Designing a minibinder for bacterioferritin-associated ferredoxin

Our target is bacterioferritin-associated ferredoxin from Bacillota.

Here is its sequence: MASKGIICTTNNVEYLAFRKAQIGGARTLEELKAVTGACGECEGCKENVDYIMTMLCGCKTVTFQDVLTAISNGAETADQVSEITGAGTDCGKCKALVANVIELGR

And here is the starting binder: GEELVEEMVEEAAEILELGKMGALVYEASLDYAKKVAEQLRKFLEERGEEVELRERDKSKSYWVTFQLNEKSYISIWYDEDDEELWIIISRRA

The two are predicted to dock like this:
Amino acid sequence: MASKGIICTTNNVEYLAFRKAQIGGARTLEELKAVTGACGECEGCKENVDYIMTMLCGCKTVTFQDVLTAISNGAETADQVSEITGAGTDCGKCKALVANVIELGR
Amino acid sequence: GEELVEEMVEEAAEILELGKMGALVYEASLDYAKKVAEQLRKFLEERGEEVELRERDKSKSYWVTFQLNEKSYISIWYDEDDEELWIIISRRA
Repeated sequence: MASKGIICTTNNVEYLAFRKAQIGGARTLEELKAVTGACGECEGCKENVDYIMTMLCGCKTVTFQDVLTAISNGAETADQVSEITGAGTDCGKCKALVANVIELGR
Repeated sequence: GEELVEEMVEEAAEILELGKMGALVYEASLDYAKKVAEQLRKFLEERGEEVELRERDKSKSYWVTFQLNEKSYISIWYDEDDEELWIIISRRA
């Protein structure tokens, strides 16, 4: 439910906007706030931002760290990461996010 | 058209020159997104920027990252599902 709704109720910032920001390279809270306009201080932000920053693919329970680990073990493509972790098999945004993590190494 | 591409590049350049972070989001096509990326590349090169370019063109996503230094970048990402062009400017501490 949080994955489809408003995260920042103060500035009306949706979950999807955070994912798009992450696909573009945003990682830290400071980057996410600047890119999305989220305030970081409302109940919606406080309840969800740690999950958003940690969880890359909720459907498959794959974290950013899981993807980084797969990369460190030799995965070079989003398809290889998906094969190892399951990320992106059901959701196109997750695969785009995996691709960005591979490009940036973070 | 081409005037919109130039305006988008100028807006991104302004954010970068002011030392800010932010995003610009536009309705766009893939071809338009590629034109914006090309014009931004030329803009950066004309200013004498040494940029590391990384580009990925896949069926579900197109994006380009212009790495300006260790902590600063401009990222252009095309969201095929929503037909949106994202230009992300980041200055990481």

Every structure and every effect on binding we discuss is predicted by computer rather than measured.

We begin with W63->T in the binder's third strand, where tryptophan rests against the target's A99, N100 and E103. Computed binding goes down, and no reliable pose emerges. Threonine is probably too small to cover that helical surface. The starting design remains the incumbent, our best so far and the basis for the next candidate.

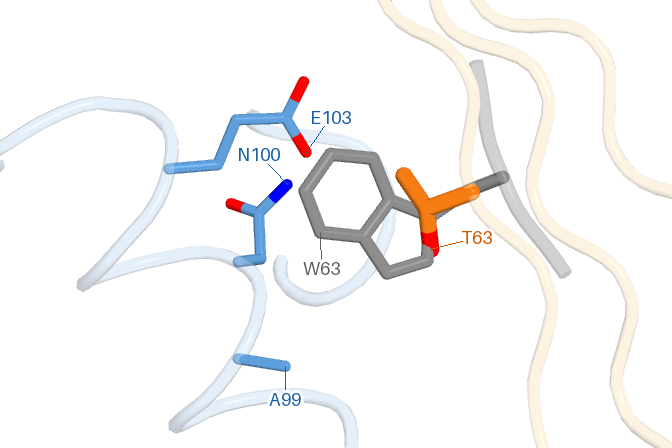
W63->T, with the old side chain gray, the new one orange, and target residues A99, N100 and E103 blue. Here and below, any dashes link polar atoms that lie close in one sampled model; a bond that most other predictions lack is treated as absent in the text.

Next is R54->N in the second strand. This arginine lies against the target's E103, forming a salt bridge and a hydrogen bond to its backbone. The candidate underperforms in silico, with its placement uncertain. Asparagine presumably lacks the necessary reach and charge.

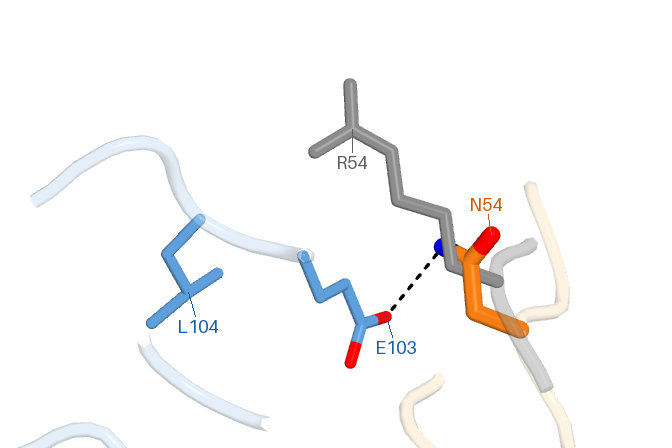
R54->N beside target E103 and L104.

What about R54->Y, which offers target E103 an aromatic partner instead? Computed binding again goes down, without a dependable pose. Both replacements remove the positive charge, suggesting that the salt bridge matters, and arginine stays.

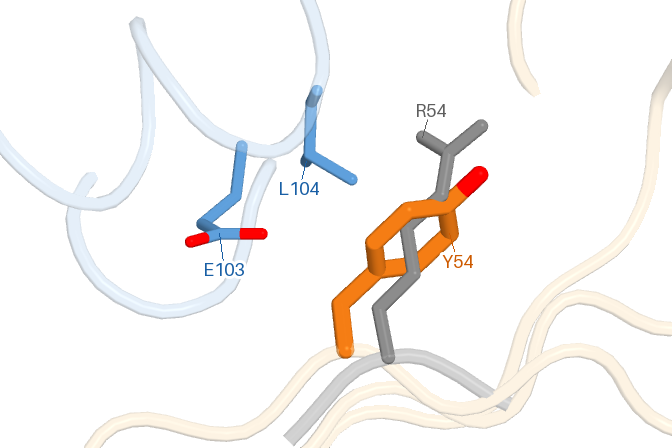
R54->Y beside target E103 and L104.

In the fifth strand, S90->A removes a hydroxyl that hydrogen-bonds to the target's E31. This underperforms the incumbent in silico and leaves the complex poorly defined. Alanine likely gives up the bond while offering little packing in return.

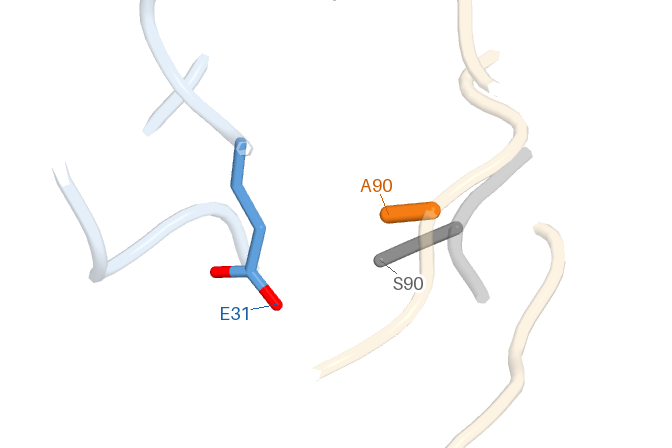
S90->A near target E31.

Back in the second strand, R56->V replaces an arginine that leans on target A99. Computed binding is about level, so we keep the incumbent. Valine touches target E103 instead, perhaps an even trade.

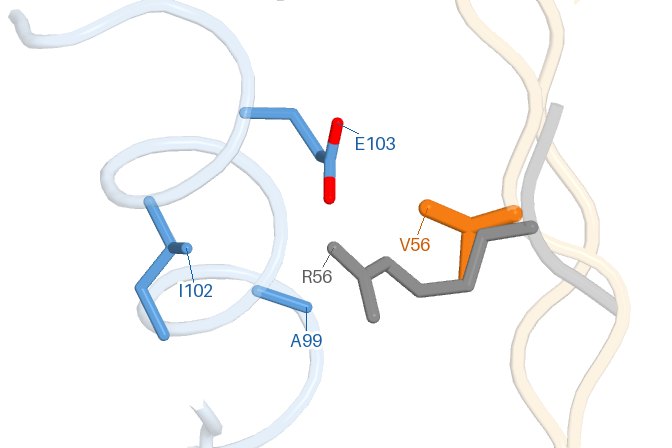
R56->V with target A99, I102 and E103.

Now we combine Q67->Y, S75->T and S90->I across the third, fourth and fifth strands. The glutamine has no lasting target contact, while binder S75 hydrogen-bonds to the backbone of target G24, and binder S90 to target E31. Computed binding goes up, and all three changes enter the incumbent.

The tyrosine lies against target E103 and L104 and hydrogen-bonds to E103, including its backbone. Threonine keeps the bond to target G24 and adds packing there, while isoleucine settles against target A26 and E31. Some contacts disappear, including binder D81's salt bridge to target K93. Broader packing plausibly outweighs these losses, though we cannot credit any one change. We do learn that position 90 can manage without a hydroxyl in this setting.

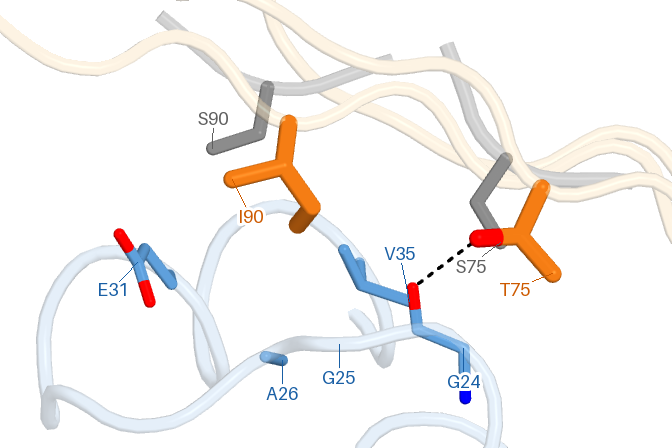
S90->I and S75->T with target G24, G25, A26, E31 and V35.

The next candidate carries W63->I, W86->Q and R92->K. Binder W63 touches target A99 and N100, and W86, in the fifth strand, lies against target K20. The binder's loop residue R92 pairs with target E31 but sits near the similarly charged target R106. Computed binding goes down. Glutamine still touches K20, but neither isoleucine nor lysine holds a contact. Lost aromatic surface and the lost pairing with E31 could both contribute.

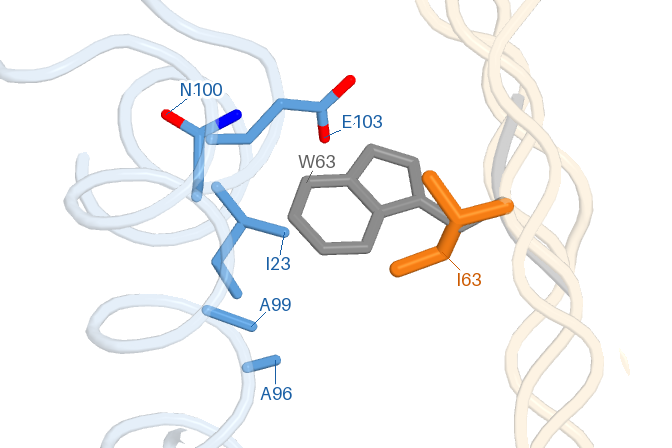
W63->I with target I23, A96, A99, N100 and E103.

Consider W63->K, D79->W and E84->Y. These replace the tryptophan on target A99 and N100, a fourth-strand aspartate paired with target K20 and K93, and a fifth-strand glutamate paired with K20. Computed binding drops steeply, and no credible pose remains. Removing acids and adding a positive charge probably suits this lysine-bearing surface poorly, although the effects are entangled.

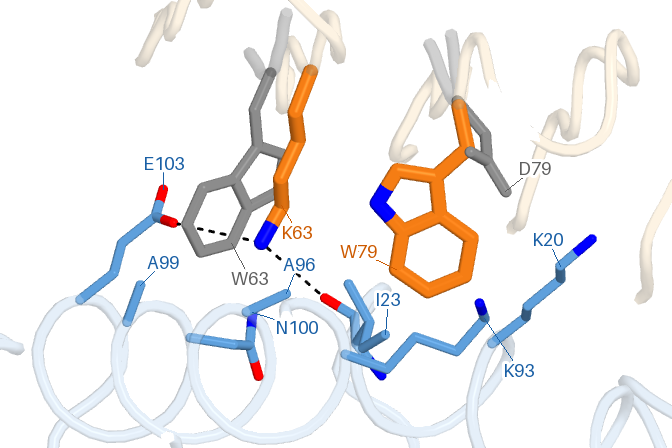
W63->K and D79->W with target residues including K20, K93, A99 and N100.

Over in the first strand, A23->L enlarges an alanine that only grazes target V35. This candidate outperforms in silico and becomes the incumbent. Leucine reaches target A17, K20 and V35, and its backbone hydrogen-bonds to that of V35. Binder M21 also gains contact with V35, though binder D79 loses its bridge to K20. The larger hydrophobic side chain seems to fill space that alanine leaves empty.

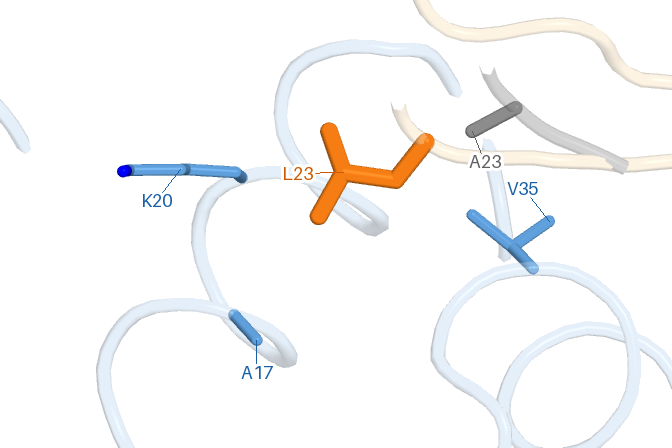
A23->L among target A17, K20 and V35.

We then try L23->V, S59->G and Y73->V. The leucine holds the contacts just described, and the loop serine has no regular target partner. The fourth-strand tyrosine touches target G25 and L104, hydrogen-bonding to the G25 backbone. The candidate underperforms badly in silico and cannot be placed reliably. The valines may be too short, and glycine may loosen the loop.

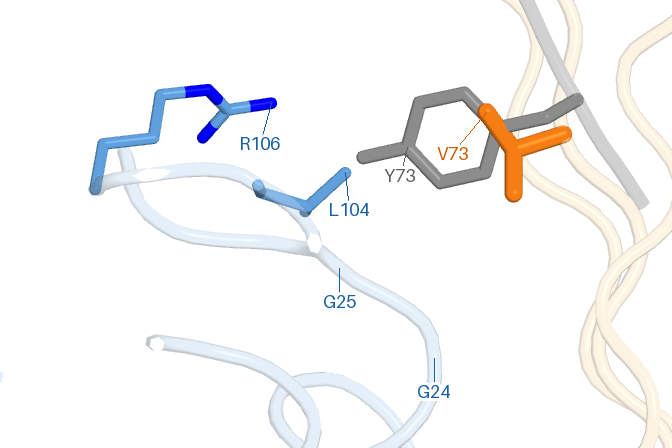
Y73->V with target G24, G25, L104 and R106.

Another combination is M21->R, T75->I and E84->R. The loop methionine covers target E31, A34 and V35, the threonine meets target G24, and the glutamate pairs with target K20. Computed binding goes down sharply, with no trustworthy pose to inspect. Charge reversal beside K20 is one suspect, alongside the loss of methionine's packing and threonine's hydroxyl.

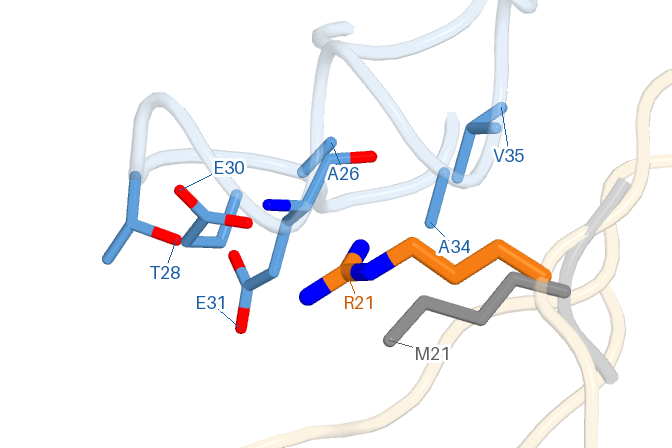
M21->R laid onto the earlier design's pose, near target residues including E31, A34 and V35.

M21->K changes only that methionine over target E31, A34 and V35. Here too computed binding falls a long way, and the arrangement is uncertain. Lysine could in principle pair with the glutamate, but the nonpolar alanine and valine probably make poor neighbours for its charge.

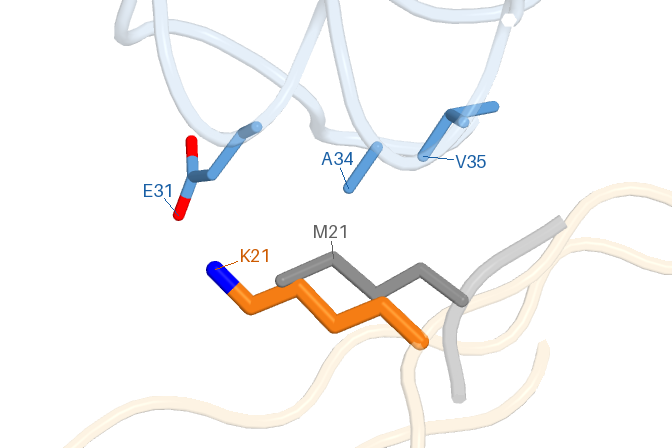
M21->K with target E31, A34 and V35.

Now take L23->F, Y67->R and Y73->W. The leucine sits on target A17, K20 and V35, binder Y67 hydrogen-bonds to target E103, and binder Y73 meets target G25 and L104. In silico this underperforms by a wide margin, yielding no convincing complex. The bigger rings may crowd their sites, but we cannot separate that from losing the tyrosine at 67.

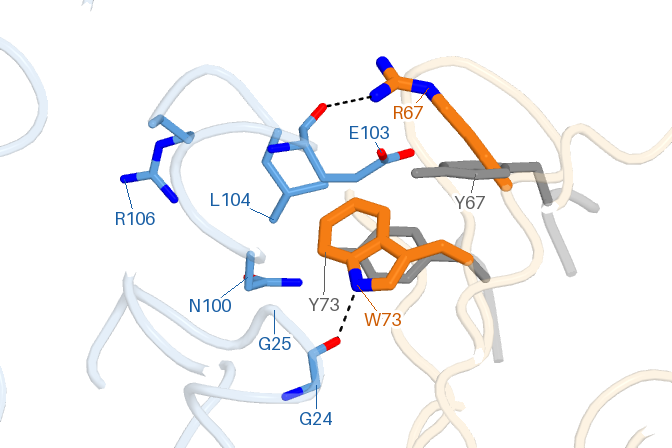
Y73->W and Y67->R with target residues including G25, E103 and L104.

K58->V alters a loop lysine with no persistent target contact. Computed binding goes up, so valine joins the incumbent. It rests on target A99, while binder Y73 loses touch with target L104. A compact hydrophobic group probably matches alanine's methyl better than a flexible, charged chain does.

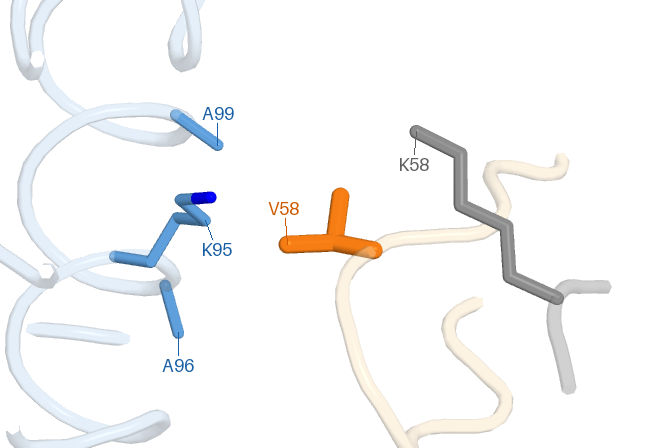
K58->V, with the old binder laid onto the new pose, near target K95, A96 and A99.

W63->F puts a smaller aromatic ring where tryptophan now touches target A99. The candidate underperforms in silico. Phenylalanine meets target I23 and A96 instead, and although binder Y67 gains contacts, binder M21 and L23 lose some. Tryptophan's full size may help seat the whole sheet.

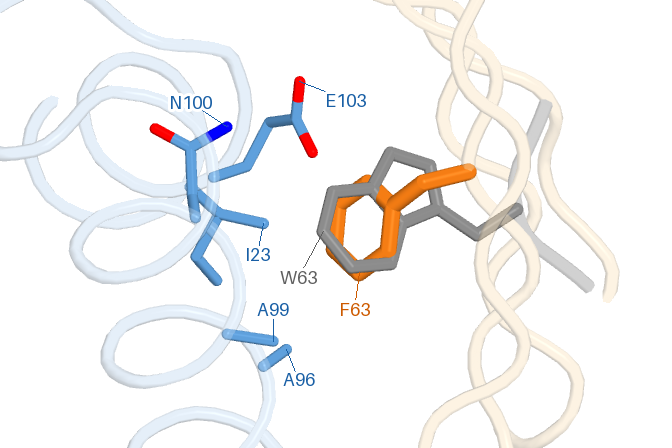
W63->F with target I23, A96, A99, N100 and E103.

In the binder's first helix, V9->L changes a residue that does not engage the target. Computed binding is essentially unchanged, and valine stays. Leucine finds no partner either, which likely explains the result.

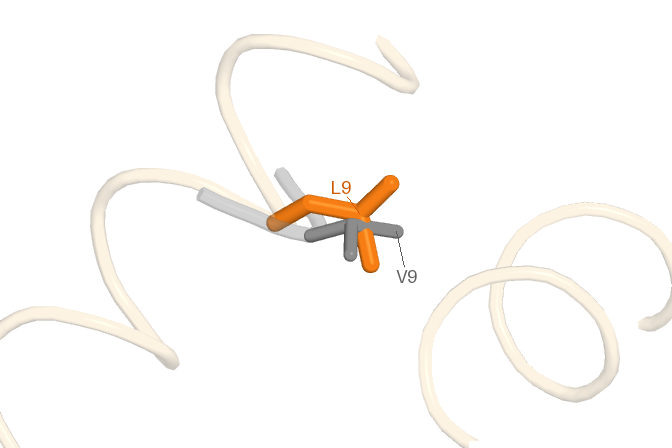
V9->L, with no target residue close enough to draw.

I88->L swaps isomers in the fifth strand, where isoleucine sits against target G24. Computed binding goes down heavily. Leucine actually touches more, reaching target A21 and V35 as well as G24, so its own contacts do not explain the drop. However, binder M21 loses target V35, and binder L23 loses target A17 and K20. The different branching may disturb that neighbouring patch.

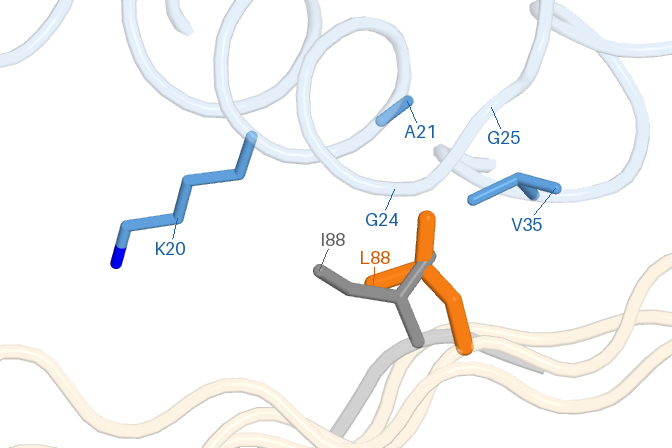
I88->L with target K20, A21, G24, G25 and V35.

We turn to L24->V in the first strand, S61->F in the third and E70->K in a loop. None of the old residues consistently touches the target. The combination underperforms in silico. Of the new residues only phenylalanine finds a partner, target G92. Binder V58 meanwhile leaves target A99, which may contribute, but the cause is unclear.

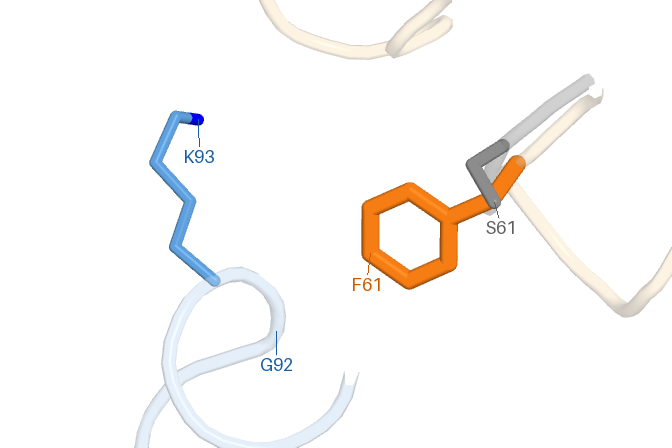
S61->F near target G92 and K93.

Our best design therefore carries A23->L, K58->V, Q67->Y, S75->T and S90->I. It far outperforms the start in silico, and its interface is predicted with moderate confidence.

Here is its sequence: GEELVEEMVEEAAEILELGKMGLLVYEASLDYAKKVAEQLRKFLEERGEEVELRERDVSKSYWVTFYLNEKSYITIWYDEDDEELWIIIIRRA

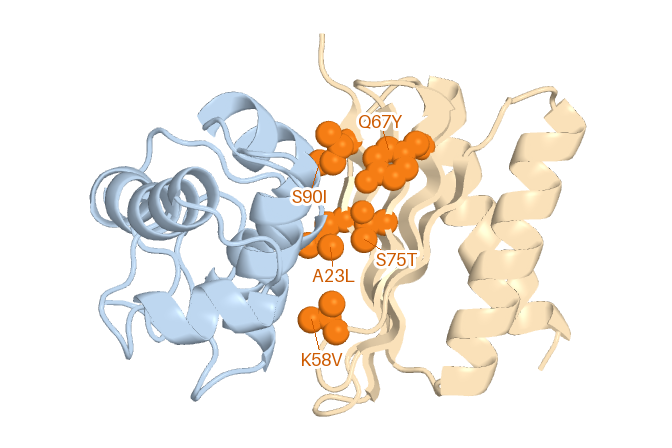
The final complex, with the target pale blue, the binder pale orange and the changed side chains as orange spheres.

So what does this target want? The predictions favor well-fitted hydrophobic side chains: methionine at binder position 21 against target A34 and V35, leucine at 23 against target A17, K20 and V35, and valine at 58 with tryptophan at 63 over target A99. Along the target loop containing G24 and A26, they favor isoleucine at 88, together with threonine at 75 and isoleucine at 90, two changes that arrive only as a group with Y67. Binder W77 and W86 add aromatic cover around target I23.

Around that packing, the predictions favor complementary polar groups. Binder R54 and Y67 engage target E103, binder R92 pairs with target E31, and binder Y73 hydrogen-bonds to target R106. The binder's acids D79, D82 and E84 meet target K93 and K20. The modelled results argue against shrinking W63, removing the charge at 54, adding one at 21 and, less directly, replacing those acids at 79 and 84. Shape appears to matter as much as hydrophobicity, since even leucine is predicted to be a poor substitute for isoleucine at 88.